# Mutating a nanobody against a Porphyromonas RloB family protein

This site on a Porphyromonas RloB family protein posed a mixed chemical problem: a binder had to cover tyrosine, methionine and isoleucine side chains while accommodating the polar and charged groups around them. Binding was assessed only by computer modelling, so every structure and outcome here is a prediction rather than a measurement.

Target sequence: MKRTKSYSRKSAHKSSNLIIIFCEGEDTEPAYFKPFCKEDSRLKVKLYPPDKSHPNNSPRGLYLRAKRYKQENDLRNDDSIWLVFDSDYNDLEELKKVRQMAEEQKFHIAQSNPCFELWIYYHYASSVPKNAPTSQIGWKEYLDEQISGGWKAEACHQMVKTAIEHAESTFQADCDDIPTLYSTECYKLLEDILQLQDGWC

Starting nanobody: EVQLVESGGGLVQAGGSLRLFCAASGFTFSSAVMAWLRQAPGKRREWVALIISDGSKAYADSVKDRFTISRDNAKNTVSLQMNSLKPEDTAIYFCARNGFDEPKLWGQGTQVTVSS

This is the structural model for those sequences.
């Protein structure tokens, strides 16, 4: 009886890098990220939108859900966890606390001020108009009126590099690294996705 | 004041080609997001293609690799080159300004009919 260990001699990269996304919204964010969840030779994206077993969808709720996921799963050093949430409807001190806790756990944050719809907007424009909405509800309505029939995840997927350039060129944060109004960190998440996917150019 | 005028539609056999044309006026064309939409009988309007100010383009999966959107900022025009046409491409095609102030200013559209 002979067992050969030589058939395991070369362990190529057997699994893709893993990016895990916990997001606050139940509609826009899942629709946007779903196209990135397909299997790729270098990257797997797993998306965790709100569900019934995780009713707390606040930034703190996302943090706790991500912490539990990390404890229950065997993650590699080159895997990453991202918390995607809005500035609107959240108190500034809570946002600071969640960001500090996420840093301690090595979680990444993609926060949008006021909301995720700003990130969608940057796929189509380089600047925010003078009278742009300052709230999530205003931005949902504004985006729907400006891009009637045009906001589609498949279109955005083709324009992510443009959106990164627009969002990065306008990005500002306060002294606690909280994005200021009309700034979004989503470009950082999408940079990582594109750098790890085969189609980055 | 804003006007979008589509042209170039017609009847064509499957496998053929058409070029649609949109003349735009009444706004700063060079900075605008421009799009083509279509609506088949009994169906809702759907996005076909868009082109933003820097020339970046996106296409619906159903037309990718067959259709090409382009713009000419000197002439204030947007074009849609449609190759390898299929009967399911039959629709009224609309040029649209996906600009953020006037999403309801559509032209009358141009009919494209692809016979099998």
């Amino acid at each position: 009886m002979k067992r050969t260990k030589s058939y395991s001699r070369k362990s190529a990269h057997k699994s893709s890098n893993l990016i895990i996304i916990f997001c606050e919204g139940e509609d826009t964010e899942p629709a946007y990220f779903k196209p990135f969840c397909k299997e790729d030779s270098r990257l797997k994206v797993k998306l965790y939108p709100p569900d019934k077993s995780h009713p707390n969808n606040s930034p703190r709720g996302l943090y706790l859900r991500a912490k539990r996921y990390k404890q229950e799963n065997d993650l590699r050093n080159d895997d990453s966890i991202w918390l995607v949430f809005d500035s609107d409807y959240n108190d500034l001190e809570e946002l600071k606390k969640v960001r500090q806790m996420a840093e301690e756990q090595k979680f990444h944050i993609a926060q949008s001020n006021p909301c995720f719809e700003l990130w969608i907007y940057y796929h189509y424009a380089s600047s925010v108009p003078k009278n742009a909405p300052t709230s999530q509800i205003g931005w949902k309505e504004y985006l729907d009126e400006q891009i009637s029939g045009g906001w589609k995840a498949e279109a955005c997927h083709q324009m992510v590099k443009t959106a990164i350039e627009h969002a990065e060129s306008t990005f500002q944060a306060d002294c606690d690294d909280i994005p200021t109004l009309y700034s979004t960190e989503c470009y950082k998440l999408l940079e990582d996705i594109l750098q790890l996917q085969d189609g980055w150019c | 004041e804003v006007q979008l005028v589509e042209s170039g539609g017609g009847l064509v056999q499957a496998g053929g080609s058409l070029r649609l044309f949109c003349a735009a006026s009444g706004f700063t064309f060079s900075s605008a997001v421009m799009a083509w939409l279509r609506q088949a009988p009994g169906k809702r309007r759907e996005w076909v293609a868009l082109i933003i100010s820097d020339g970046s383009k996106a296409y619906a999966d159903s037309v990718k690799d067959r259709f090409t959107i382009s713009r000419d900022n000197a002439k204030n025009t947007v074009s849609l080159q449609m190759n390898s046409l299929k009967p399911e491409d039959t629709a009224i095609y609309f040029c649209a300004r996906n600009g953020f102030d006037e999403p309801k200013l559509w032209g009358q559209g141009t009919q494209v009919t692809v016979s099998s």

Both chains were numbered sequentially, without an antibody numbering scheme. Initially, the binder's framework W47 lay against target K152, E154 and A155. In CDR2, L50, I52 and A58 gathered around target M159, while S56 and the Y59 backbone hydrogen-bonded to target T162 and Q158, respectively. In CDR3, F100 rested on target Y124 and I147.

Mutations named below are all in the binder. Each mutant was built from and compared with the working design, the best up to that point.

## S56D, N98W and F100L

Predicted affinity decreased sharply with S56D, N98W and F100L. The mutations replaced the hydroxyl bonded to target T162, enlarged a residue that had grazed target Q146, I147 and S148, and removed the ring on target Y124 and I147. The mutant could not be placed reliably, leaving its contacts unknown.

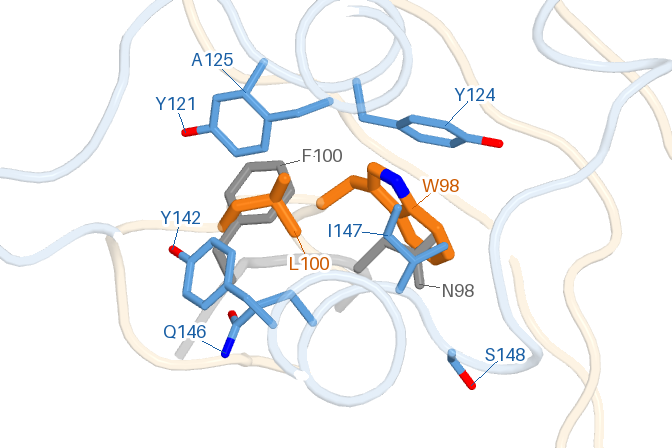
F100L and N98W near target Y124, I147 and S148, with old side chains gray, new ones orange and target residues blue. Throughout, dashed lines are the polar contacts of just the one model drawn; a bond that most other predictions lack is treated as absent in the text.

## S56V, G99Q and F100Y

The calculation strongly disfavored S56V, G99Q and F100Y, and gave no dependable complex. Valine could not reproduce the serine's bond to target T162. Glycine 99 had made no stable contact, but replacing it may have restricted CDR3, while tyrosine added a hydroxyl beside nonpolar target surface.

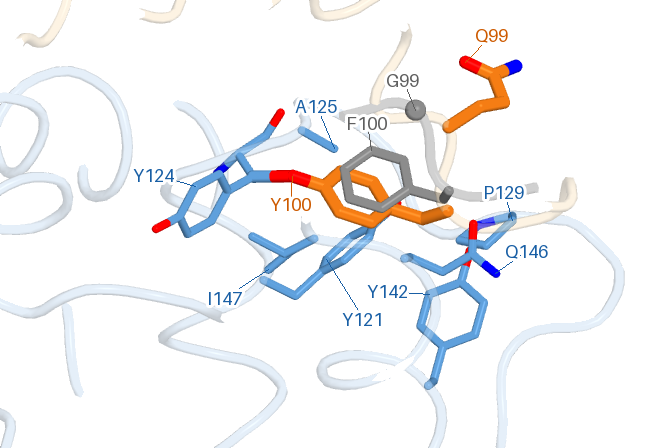
F100Y and G99Q near target Y124, Q146 and I147.

## G99Y and P103N

Together, G99Y and P103N decreased predicted affinity. Neither original CDR3 residue had engaged the target steadily. Y99 now brushed target Q146, N103 hydrogen-bonded to the target backbone from E145 to I147, and F100 reached target Y142. These added contacts did not explain the decrease; losing glycine and proline may have altered the loop's preferred shape.

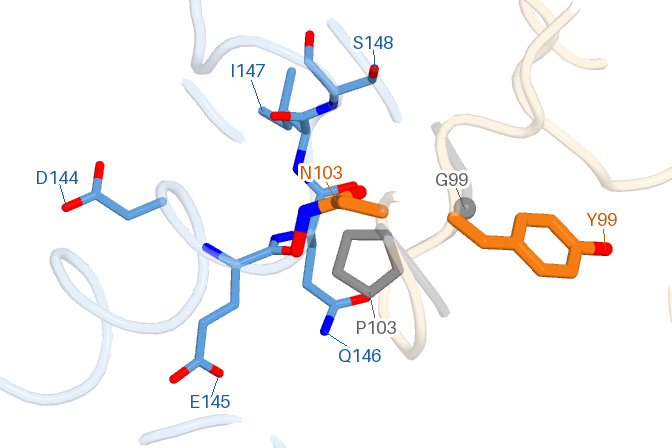
P103N and G99Y near target E145, Q146, I147 and S148.

## S56T, G99N and F100S

A large decrease in predicted affinity followed S56T, G99N and F100S. Threonine retained a hydroxyl near target T162, but CDR3 lost both its flexible glycine and the ring covering target Y124 and I147. The CDR3 changes were plausible causes, although the binding geometry was too uncertain to tell.

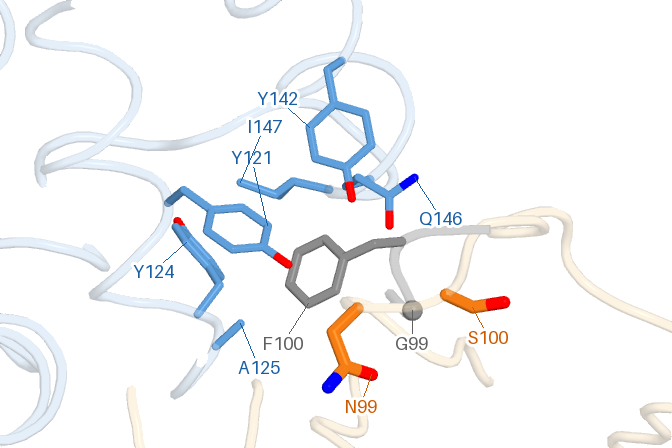
F100S and G99N near target Y124, Q146 and I147.

## F100A and P103L

F100A with P103L was heavily disfavored by the calculation, and no credible placement emerged. Alanine probably could not cover target Y124 and I147 as phenylalanine had, though losing the proline could also have mattered.

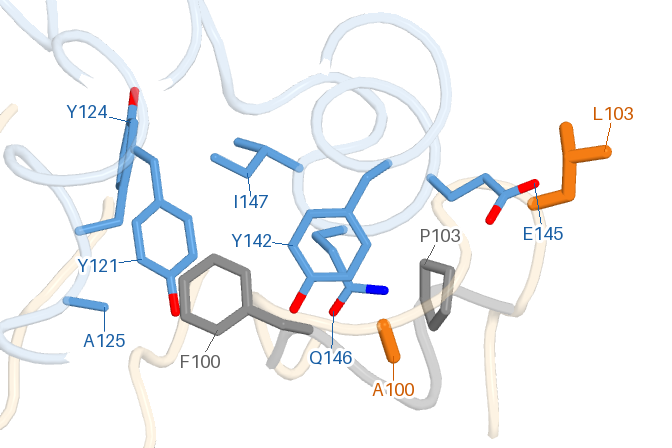
F100A and P103L overlaid on the earlier pose, near target Y124, Q146 and I147.

## V33M, A58H and Y59N

Predicted affinity fell steeply for V33M, A58H and Y59N. V33 in CDR1 had only skimmed target Y124, and Y59 had bonded through its backbone. A58, however, had nestled against target A155, Q158 and M159, where histidine may have been too bulky. No reliable complex was available to check this.

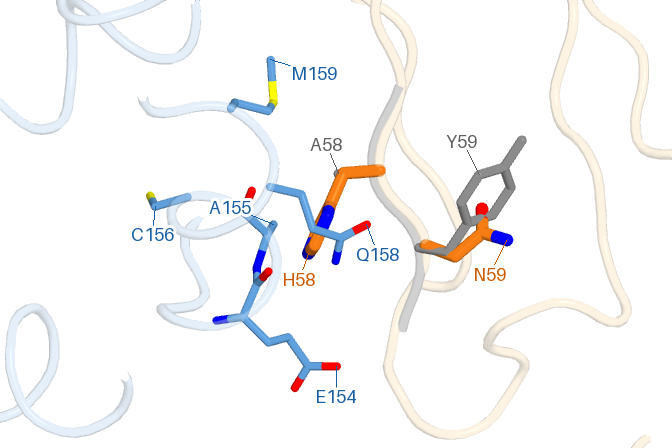
A58H and Y59N overlaid on the earlier pose, near target A155, Q158 and M159.

## I52F and G99Y

The pair I52F and G99Y also decreased predicted affinity greatly, leaving the binder's position unresolved. A rigid ring may have fitted target M159 less well than isoleucine had, but the accompanying loss of the CDR3 glycine prevented a firm attribution.

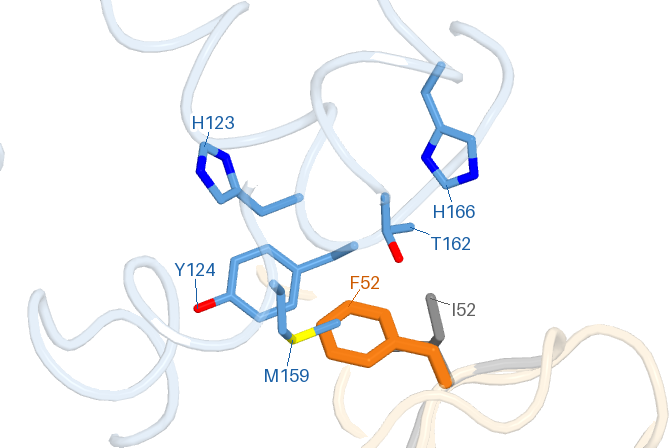
I52F overlaid on the earlier pose, near target Y124, M159 and T162.

## N98D and F100L

N98D and F100L were strongly disfavored in the model. Aspartate put a charge where asparagine had lightly met target Q146 to S148, and leucine offered target Y124 and I147 no aromatic face. Without a trustworthy complex, neither effect could be confirmed.

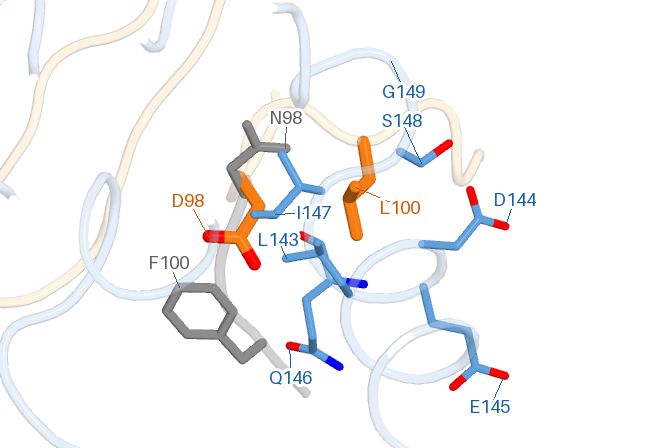
F100L and N98D overlaid on the earlier pose, near target Q146, I147 and S148.

## L50A and D101F

With L50A and D101F, predicted affinity dropped substantially and no convincing arrangement was found. L50 had bridged target Y124 and M159, so shortening it probably left a gap. D101 had lacked a stable target partner, and the effect of a ring there remained unclear.

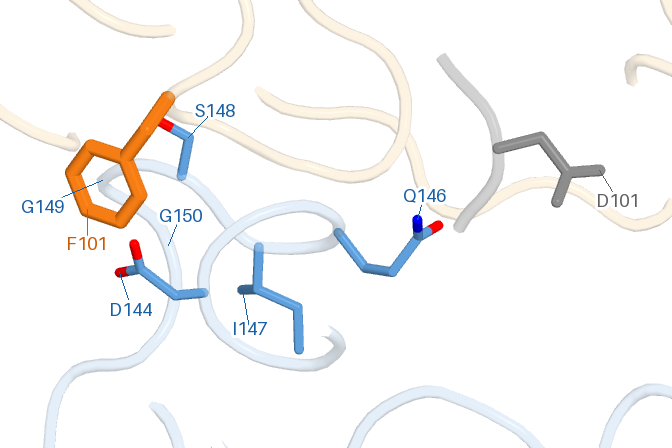
D101F overlaid on the earlier pose, near target Q146, I147 and S148.

## S56A and Y59R

Predicted affinity increased with S56A and Y59R, and this mutant became the working design. Alanine exchanged the hydrogen bond to target T162 for nonpolar contact, suggesting that the bond was dispensable. R59 kept the backbone bond to target Q158. Neither mutation could be credited alone.

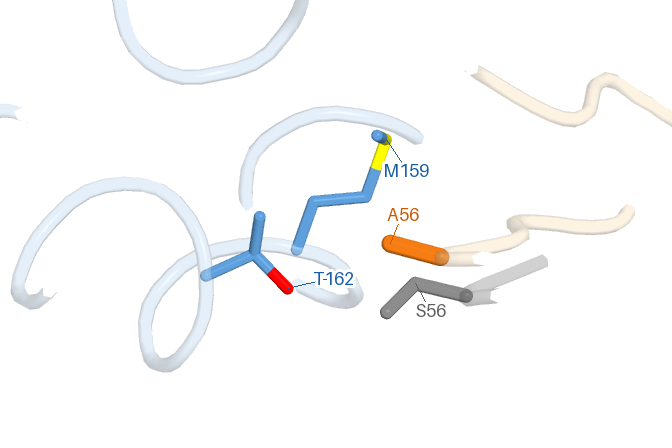
S56A near target M159 and T162.

## R97D, F100W and K104S

The calculation weighed heavily against R97D, F100W and K104S. In the new working design, F100 had no steady target contact, and tryptophan only grazed target E145, Q146 and S148. Position 97 stayed unengaged, while serine lost the contact of K104 with target S148. Making CDR3 more negative near the target's acidic D144 and E145 may have contributed.

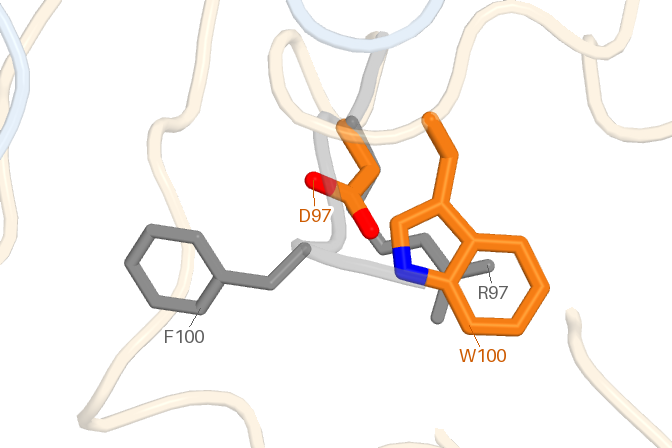
F100W and R97D, with the old binder overlaid on the new pose and no target residue close enough to draw.

## A58T, F100L and K104R

A58T, F100L and K104R produced a large decrease in predicted affinity and no dependable model of the complex. Branched threonine may have crowded target A155, Q158 and M159. The mutant also replaced the then unengaged F100 and the lysine touching target S148, so the cause remained open.

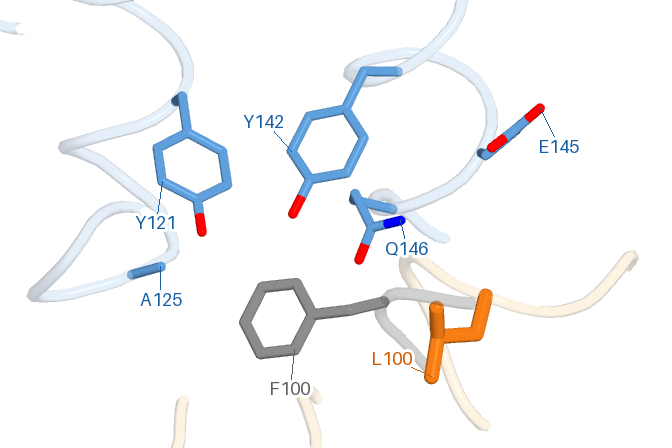
F100L overlaid on the earlier pose, near target Y121, Y142 and Q146.

## D54N and R59H

D54N and R59H increased predicted affinity greatly, and both were carried forward. Position 54 in CDR2 gave up a hydrogen bond to target H166 and only brushed target T162 and E165, while H59 preserved the backbone bond to target Q158. Binder L37, I52 and D61 gained contacts with target S148, T162 and E154, respectively, and K104 left target S148. Removing a negative charge near target E165 may have helped the binder settle, but the two mutations were not separated.

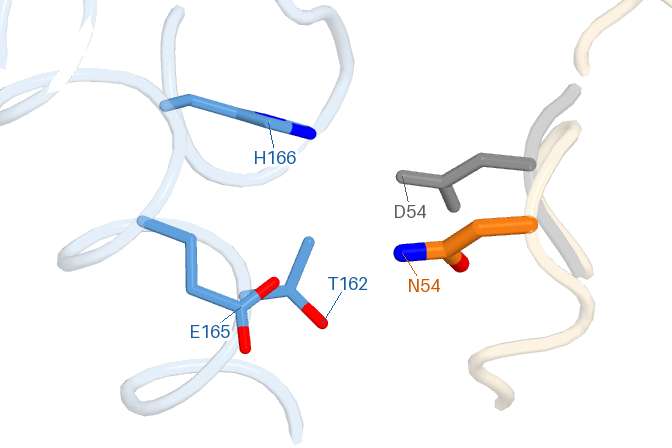
D54N near target T162, E165 and H166.

## I52L, N98E and D101G

The calculation favored I52L, N98E and D101G, which joined the working design. L52 kept contact with target Y124 and M159 but not T162. E98 retained the asparagine's contact with target I147 and its hydrogen bonds to target S148, and lay more closely against that serine. G101 just reached target Q146. F100 lost target A125 and Y142 but gained a backbone bond to target Q146, perhaps because the neighboring glycine let the loop adjust.

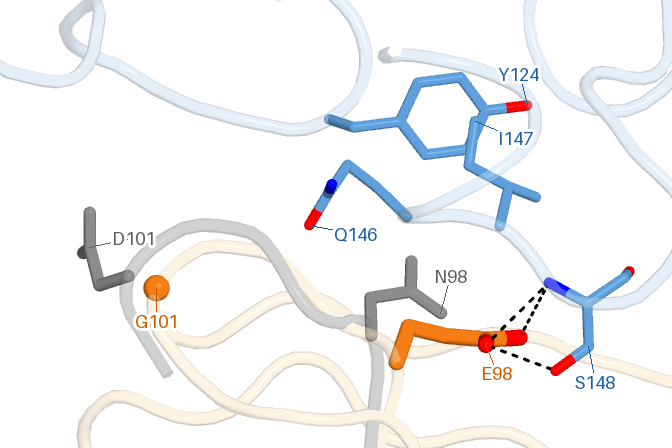
N98E and D101G near target Q146, I147 and S148.

## A56S and F100T

Predicted affinity decreased with A56S and F100T, so neither was kept. Serine restored the hydrogen bond to target T162. Threonine touched target A125 and made a backbone bond to target Y121, but gave up the phenylalanine's coverage of target Y121, Y124, Q146 and I147 and its bond to Q146. New contacts from binder L52, G99 and K104 apparently did not compensate.

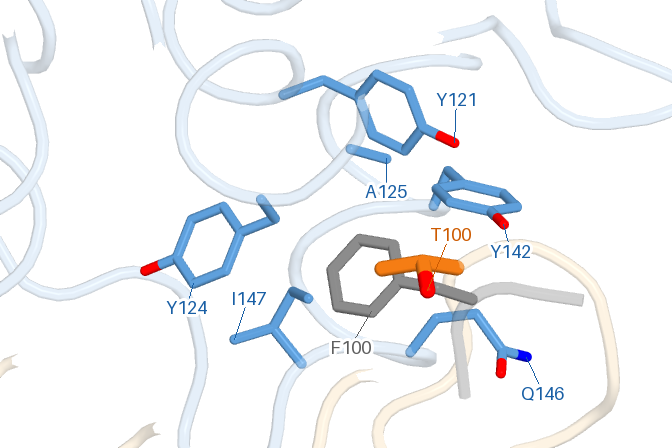
F100T near target Y121, Y124, Q146 and I147.

## The final design and the target's preferences

The best design carried I52L, D54N, S56A, Y59H, N98E and D101G. Its modelled interface was confident, and its predicted affinity was far above that of the starting nanobody.

Final sequence: EVQLVESGGGLVQAGGSLRLFCAASGFTFSSAVMAWLRQAPGKRREWVALILSNGAKAHADSVKDRFTISRDNAKNTVSLQMNSLKPEDTAIYFCAREGFGEPKLWGQGTQVTVSS

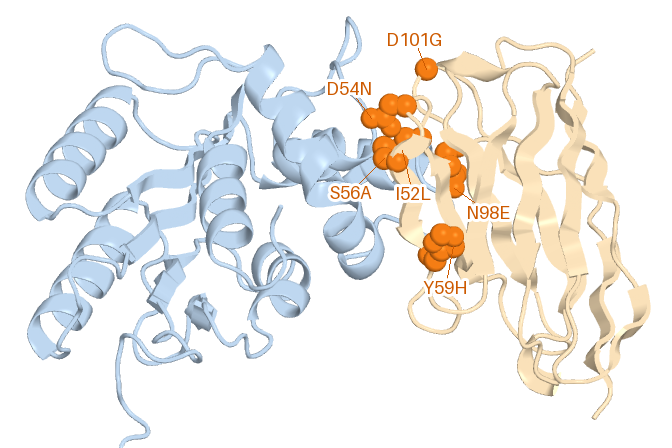
The final complex, with the target pale blue, the binder pale orange and side chains that differ from the start as orange spheres.

The predictions favored a nonpolar center: binder L50 and L52 on target Y124 and M159, a small A58 against target A155, Q158 and M159, and F100 across target Y121, Y124, Q146 and I147. Framework W47 covered target K152, E154 and A155. Around this center, they favored hydrogen bonds from binder E98 to target S148, from the G99 and F100 backbones to target Q146, and from the position 59 backbone to target Q158. Neutral residues at 54 and 59, alanine at 56 and glycine at 101 accompanied the gains.

The calculations argued against shortening L50, enlarging A58, putting a ring at 52, or replacing G99 or F100. Because every mutant combined mutations, these were patterns rather than isolated effects. Extra hydrogen bonds did not by themselves raise predicted affinity, and the favored designs kept both the aliphatic center and the CDR3 phenylalanine.